The target is an Hpt domain-containing protein from Celeribacter sp.

Target sequence: MINISSLKTLENEIGYEDFMEVATLFLSEMDEALEKLPQIKDAPAMGDTLHFLKGASLNLGLTEFSELCISGEHHAKLGQIDAIDSAKIAEVYTASRHCLTDYLSGIGNTD

Starting nanobody, numbered sequentially like the target: QVQLVESGGGLVQPGRSLRLSCAASGYPVRLLYIAWYRQAPGKQRELVASIFILGETDYADSVKGRFTISRDNGKNTVYLQMNSLKPEDTAVYYCNVMNNSYWGQGTQVTVSS

In silico complex, binder last:
């Protein structure tokens, strides 16, 4: 669901305070993108949104979710919006988000 | 809150190079997920290159091997080095943080004999 090693790598590279700020910002941005995703009918707009979700999720170790974003971006580049399962993407995001927020609340007192 | 200003465009002959700059203020580029986009007249905007927080880069197939995205954290600037320019690279180029709907003025690149 999430890759703890990727999260620790990011934290080590940018420091705890910057890491928490980036994680919080990306969660907020991903939440917003996921709210809009089912309503996007323009293939370039869908592709841009899924590209962002891919990049943000890879930075935060959401490996399963990022695989769905990679596949969705590919379909969007081919104009195949109907092949993109927004409900599945949202389902996996919700599970991944929960794992990440649990991880973040656990490191706030010990790191 | 981050402000991004594109510069470095111009008119060049095919096969020449240009370096675009994306100067940021209000937030450090080392913590941003920034990309270059381009839009030719009458065409849809397309993603050209992106740079992740940890420095990993990604490119559109049409520019792989010719364009290089980089950043200078000390100058708070992201660059796009464009080599072996072709007429089909003619477009207005924009830099933006990912998932931001606001677009600046961009910088015009024209590749023509």
């Amino acid at each position: 669901m999430i890759n703890i090693s990727s999260l620790k790598t990011l934290e080590n590279e940018i420091g705890y305070e910057d890491f928490m700020e980036v994680a919080t910002l990306f969660l907020s941005e991903m939440d917003e993108a996921l709210e809009k995703l089912p309503q996007i009918k323009d293939a370039p707009a869908m592709g841009d949104t899924l590209h962002f979700l891919k990049g943000a999720s890879l930075n935060l170790g959401l490996t399963e979710f990022s695989e769905l974003c990679i596949s969705g971006e590919h379909h969007a580049k081919l104009g195949q919006i109907d092949a993109i399962d927004s409900a599945k993407i949202a389902e996996v995001y919700t599970a991944s988000r929960h794992c990440l927020t649990d991880y973040l609340s656990g490191i706030g007192n010990t790191d | 809150q981050v402000q991004l200003v594109e510069s470095g465009g111009g008119l060049v002959q095919p096969g020449r190079s240009l370096r675009l700059s994306c100067a940021a203020s209000g937030y450090p580029v080392r913590l941003l997920y920034i990309a270059w986009y381009r839009q030719a007249p009458g065409k849809q905007r397309e993603l050209v290159a992106s740079i992740f927080i940890l420095g990993e880069t990604d490119y559109a197939d049409s520019v792989k091997g010719r364009f290089t995205i980089s950043r200078d954290n000390g100058k708070n600037t992201v660059y796009l080095q464009m080599n072996s320019l072709k007429p089909e690279d003619t477009a207005v180029y924009y830099c933006n943080v990912m998932n931001n709907s606001y677009w600046g003025q961009g910088t015009q690149v024209t590749v023509s004999s």

All structures and binding effects here are computed, not measured.

## Mutant 1: N99F, S101K

My guess is that N99F with S101K strengthens binding. In CDR3, Asn99 hydrogen-bonds to target Glu29 and lies against target Phe52. Phe99 keeps that aromatic neighbour and extends to target Asp48 and Thr49. Position 101 has no steady contact before or after, but the replacements' effects cannot be separated. Both enter the working design.

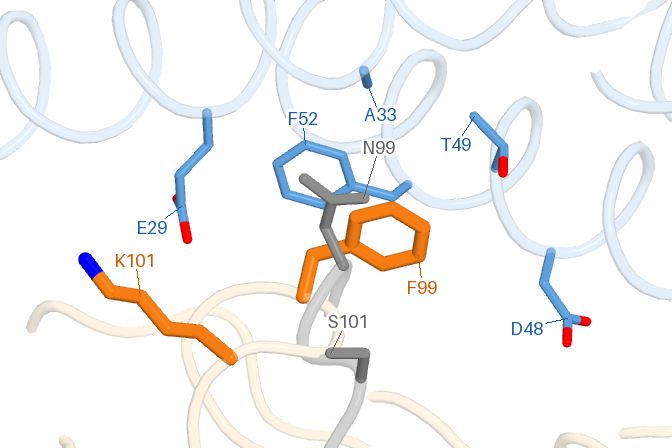
N99F and S101K near target Glu29, Asp48, Thr49 and Phe52, with old side chains gray, new ones orange and target residues blue. Each close-up shows one of several predicted models, with close polar atoms joined by dashes; only those that persist from model to model count as bonds in the text.

## Mutant 2: M98Y

If M98Y is tested, it should come out behind the working design. Flexible Met98 in CDR3 rests on target Leu25 and Glu29. Tyrosine meets target Phe52 instead, and binder Phe99 loses target Asp48, suggesting that adjacent rings crowd each other.

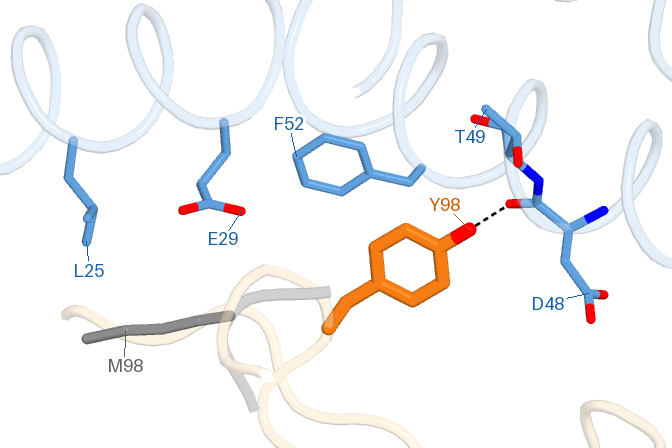
M98Y near target Leu25, Glu29 and Phe52.

## Mutant 3: Y27K

There is reason to expect that Y27K makes binding weaker. Tyr27 in CDR1 both packs against and hydrogen-bonds to target Glu21. Lysine offers Glu21 a salt bridge, but binder Arg30 loses its own to target Asp18, so the new charge may buy little.

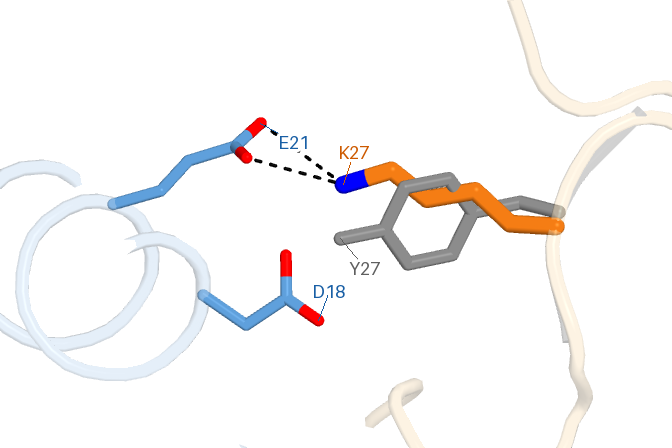
Y27K near target Asp18 and Glu21, with the old binder overlaid on the new pose.

## Mutant 4: L31I

With L31I, the modelled grip on the target weakens. This CDR1 side chain moves from target Asp18 and Val22 to Glu21 and Val22, while binder Tyr33 loses target Phe26. Branching nearer the backbone may fit less well.

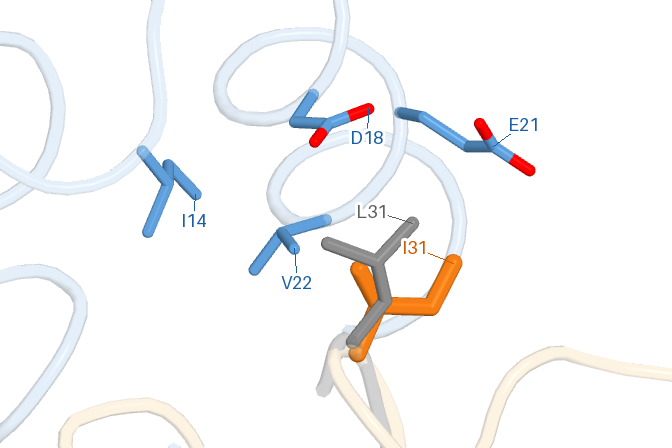
L31I near target Asp18, Glu21 and Val22.

## Mutant 5: V29S

For V29S, predicted affinity rises sharply. Val29 has no steady contact, and serine only grazes target Glu21, but CDR1 rearranges around it. Binder Leu31 releases target Asp18 and Val22, Leu32 settles onto target Val22 and Leu25, and Arg30 reaches target Ile14. I infer that a small polar residue lets the loop present Leu32 to this hydrophobic patch. Ser29 stays.

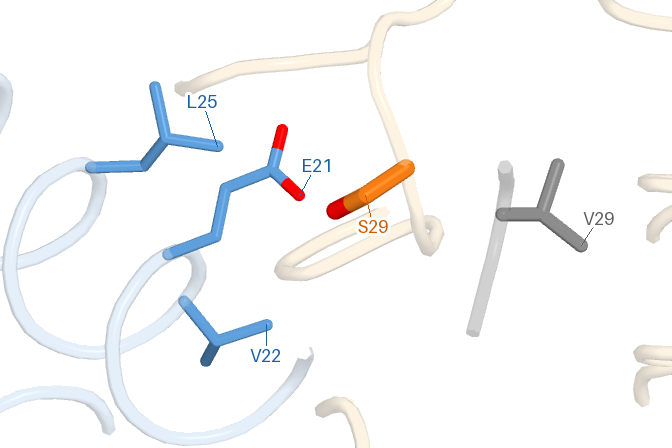
V29S near target Glu21, Val22 and Leu25, with the old binder overlaid on the new pose.

## Mutant 6: S29L, K101T

I expect S29L with K101T to weaken binding greatly. Leu29 finds no steady partner, and binder Leu32 leaves target Val22 and Leu25. Binder Lys101, which in the working design now forms a salt bridge with target Glu32, gives way to a threonine hydrogen-bonded to target Glu29. Either change could be costly.

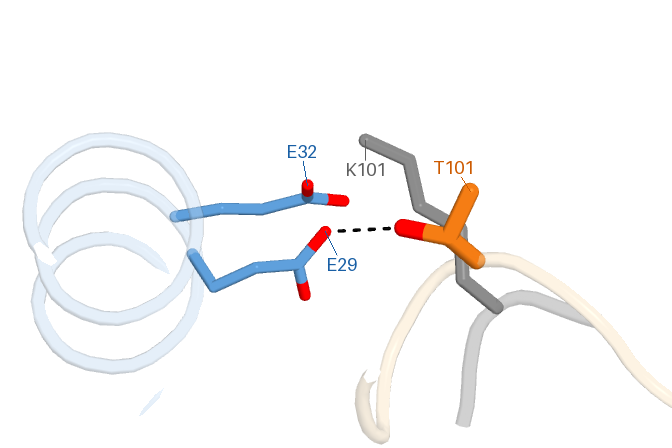
K101T near target Glu29 and Glu32.

## Mutant 7: S29L, F99L

Tested together, S29L and F99L should fall far behind the working design. Binder Leu32 again leaves its patch, this time with Lys101 retained. Leu99 keeps target Phe52 but loses Asp48, Thr49 and a backbone hydrogen bond to Glu29, so both loops give up contact.

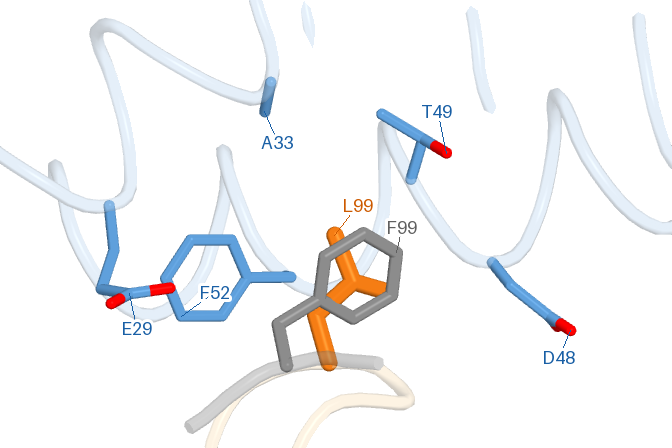
F99L near target Glu29, Asp48, Thr49 and Phe52.

## Mutant 8: S29V, E56Q, K101S

There is reason to expect much weaker binding from S29V, E56Q and K101S. Valine's return accompanies the same loss of binder Leu32 packing. In CDR2, Glu56's hydrogen bond to target Asn59 fades to a glancing contact, and Ser101 cannot replace the bridge to target Glu32. Mutant 5 makes valine a strong suspect.

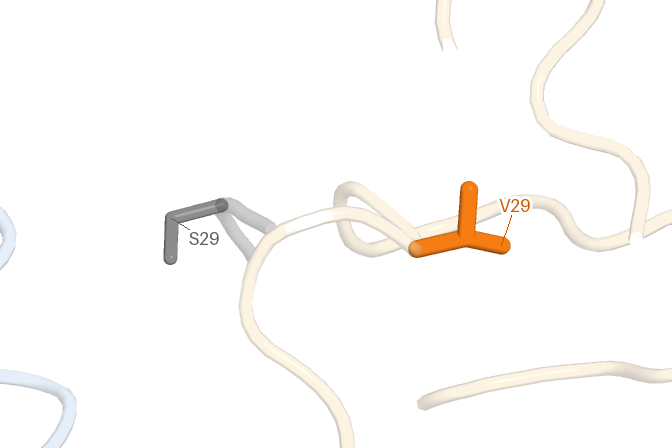
S29V, with the old binder overlaid on the new pose and no target residue near enough to draw.

## Mutant 9: S29E, R30L, F99I

When S29E, R30L and F99I are applied, binding should weaken. Binder Glu29 has no steady contact. Leu30 lies against target Asp18 and Val22 but forfeits arginine's salt bridge to Asp18, while Ile99 retains phenylalanine's packing partners without the backbone bond to target Glu29. Adding an acid and removing a base plausibly suits this acidic surface poorly.

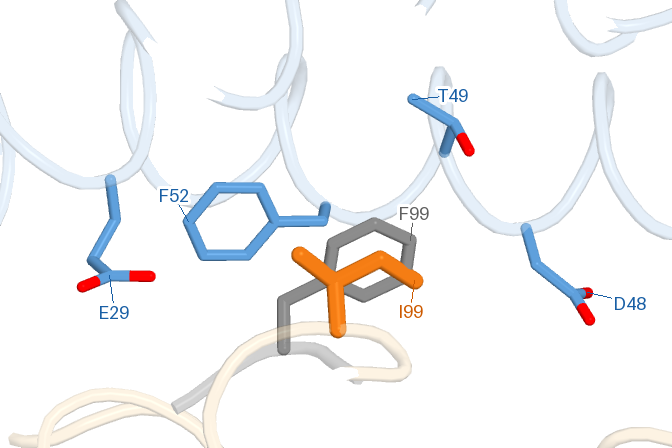
F99I near target Glu29, Asp48, Thr49 and Phe52.

## Mutant 10: P28K, S29L, I53L

Predicted affinity drops steeply with P28K, S29L and I53L. Position 28 trades packing against target Leu25 for a salt bridge to Asp18. In CDR2, Leu53 keeps isoleucine's hold on target Val22 and Phe26 and adds Leu10. With Leu29 present, however, binder Leu32 again abandons its patch, which may outweigh those gains.

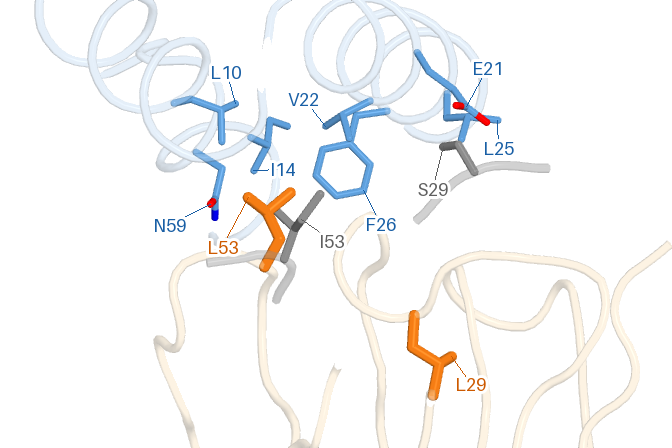
I53L and S29L near target Leu10, Glu21, Val22, Leu25 and Phe26.

## Mutant 11: Y33V

My guess is that Y33V weakens binding severely. Tyr33 in CDR1 lies against target Phe52, and valine is probably too short to substitute. The mutant cannot be placed on the target with confidence, so its contacts are unknown.

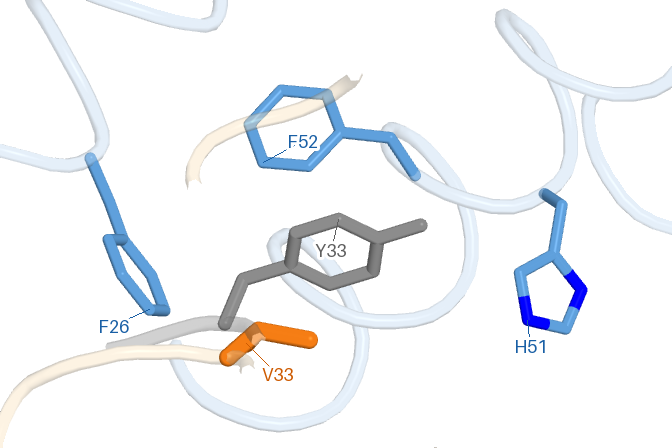
Y33V near target Phe26, His51 and Phe52.

## Mutant 12: F52Y

F52Y should finish well behind the working design. The binder's Phe52, in CDR2, nestles among target Phe26, Phe52, Gly55 and Ala56. With tyrosine the binder shifts, the ring merely brushes target Asn59, and binder Ile53 loses target Val22 and Phe26. This nonpolar site seems unable to accommodate a hydroxyl.

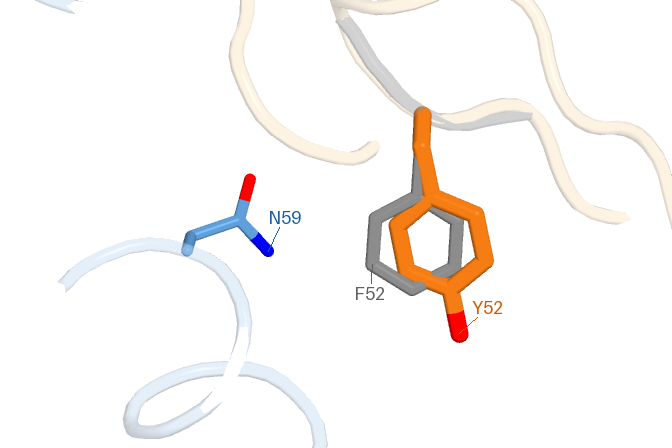
F52Y near target Asn59, with the old binder overlaid on the new pose.

## Mutant 13: E56Q, D58W, N100D

There is reason to expect that E56Q, D58W and N100D together make binding stronger. Gln56 preserves the hydrogen bond to target Asn59. In CDR2, Trp58 keeps aspartate's contact with target His51, giving up a salt bridge to Lys54 but removing a like charge near Glu73. Position 100, previously idle, gains a salt bridge to target Lys36. Credit cannot be apportioned, and all three carry forward.

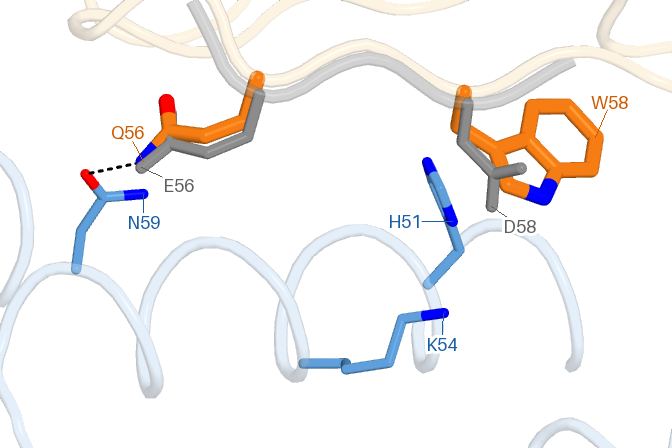
D58W and E56Q near target His51, Lys54 and Asn59.

## Mutant 14: S29V, F99N, K101S

Restoring the starting residues through S29V, F99N and K101S should weaken binding markedly. Binder Leu32 lifts off target Val22 and Leu25, Asn99 keeps only target Phe52, and Ser101 just skims target Lys36, where lysine bridges Glu29 and Glu32.

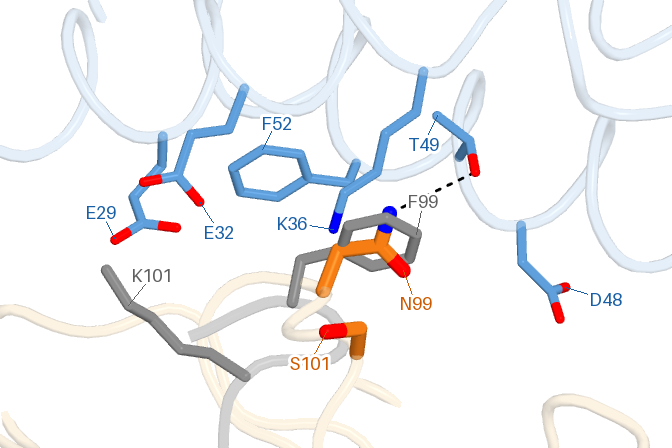
F99N and K101S near target Glu29, Glu32, Lys36, Asp48, Thr49 and Phe52.

## Mutant 15: W58Q

For W58Q, computed affinity goes down. Glutamine still touches target His51 and adds hydrogen bonds to it and Lys54, though binder Tyr33 loses His51. Tryptophan's broad ring may be worth more than polar bonds that compete with water.

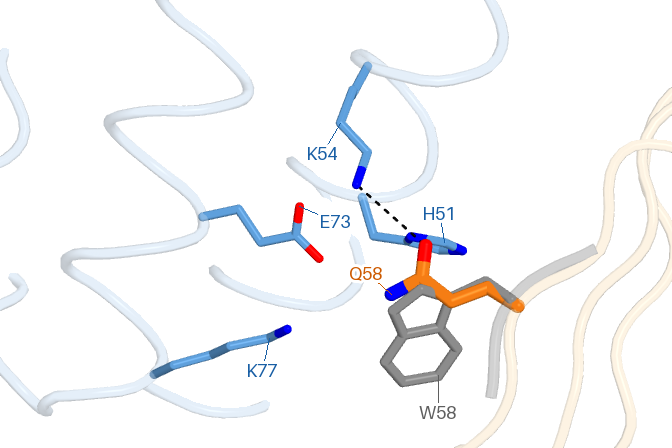
W58Q near target His51, Lys54, Glu73 and Lys77.

## Mutant 16: Q56L, K101T

I expect Q56L with K101T to weaken binding substantially. Leu56 cannot make glutamine's hydrogen bond to target Asn59, and Thr101 loses the bridges to target Glu29 and Glu32. The binder shifts, and its Arg30 switches from target Asp18 to Glu21. Losing polar anchors in separate loops could explain the movement.

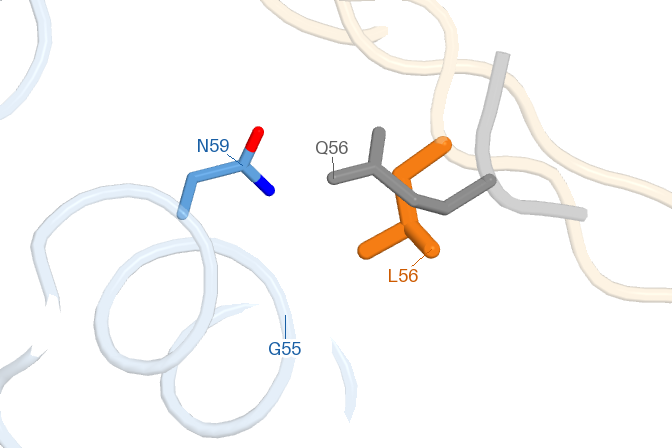
Q56L near target Gly55 and Asn59.

## Mutant 17: Y27H

If Y27H is tested, it should trail the working design. Tyr27 now rests on target Leu25, whereas histidine makes no steady contact. As lysine also fares worse, the larger aromatic ring seems useful here.

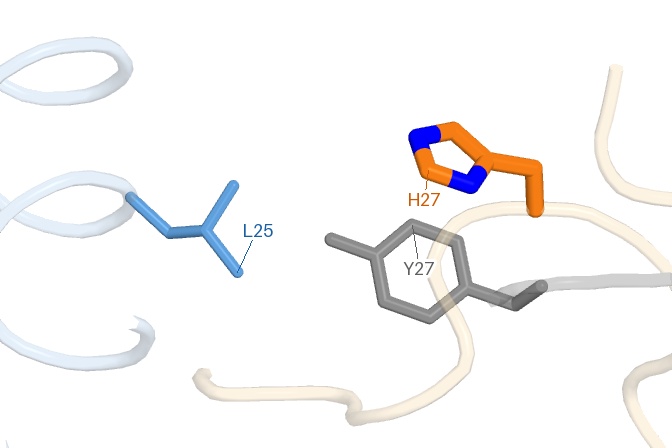
Y27H near target Leu25.

## Mutant 18: I34M

There is reason to expect that I34M makes binding stronger. Neither side chain at this CDR1 position steadily touches the target. Binder Arg30 gains packing against target Asp18 and Val22, while Tyr33 loses target His51. The contacts do not clearly explain the gain, which may come from packing within the nanobody. Met34 is kept.

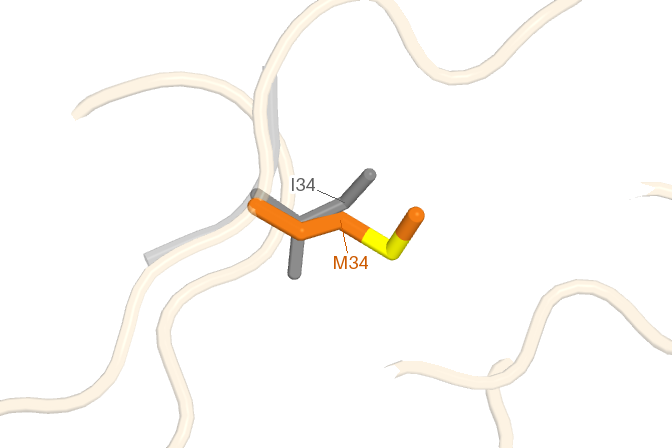
I34M, with no target residue near enough to draw.

## What the target wants

The best design carries V29S, I34M, E56Q, D58W, N99F, N100D and S101K. It has a confidently modelled interface and is predicted to bind far better than the start.

Final sequence: QVQLVESGGGLVQPGRSLRLSCAASGYPSRLLYMAWYRQAPGKQRELVASIFILGQTWYADSVKGRFTISRDNGKNTVYLQMNSLKPEDTAVYYCNVMFDKYWGQGTQVTVSS

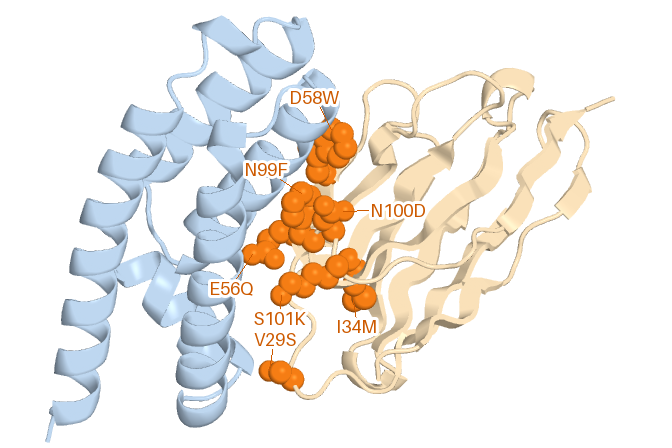
The final complex, with the target pale blue, the binder pale orange and side chains that differ from the start as orange spheres.

The predictions favor a hydrophobic centre. Binder Leu32 and Ile53 cover target Val22 and Phe26, while Tyr27, Leu32 and flexible Met98 meet target Leu25. Aromatic rings at binder positions 33, 52 and 99 surround target Phe52, and Trp58 lies on target His51. Small, polar Ser29, which finally hydrogen-bonds to target Glu21, appears to set CDR1's shape, with Leu31 and Met34 preferred nearby.

Around that centre, they favor positive charges facing the target's acids, with binder Arg30 at Asp18 and Lys101 at Glu29 and Glu32. They also favor a hydrogen-bonding side chain at binder position 56 for target Asn59. These polar preferences rest on combined replacements and are less certain.

On the binder, the predictions argue against valine or leucine at 29, a hydroxyl on Phe52, tyrosine at 98, and giving up the large rings at 27, 33 or 58, even for a new salt bridge or hydrogen bond.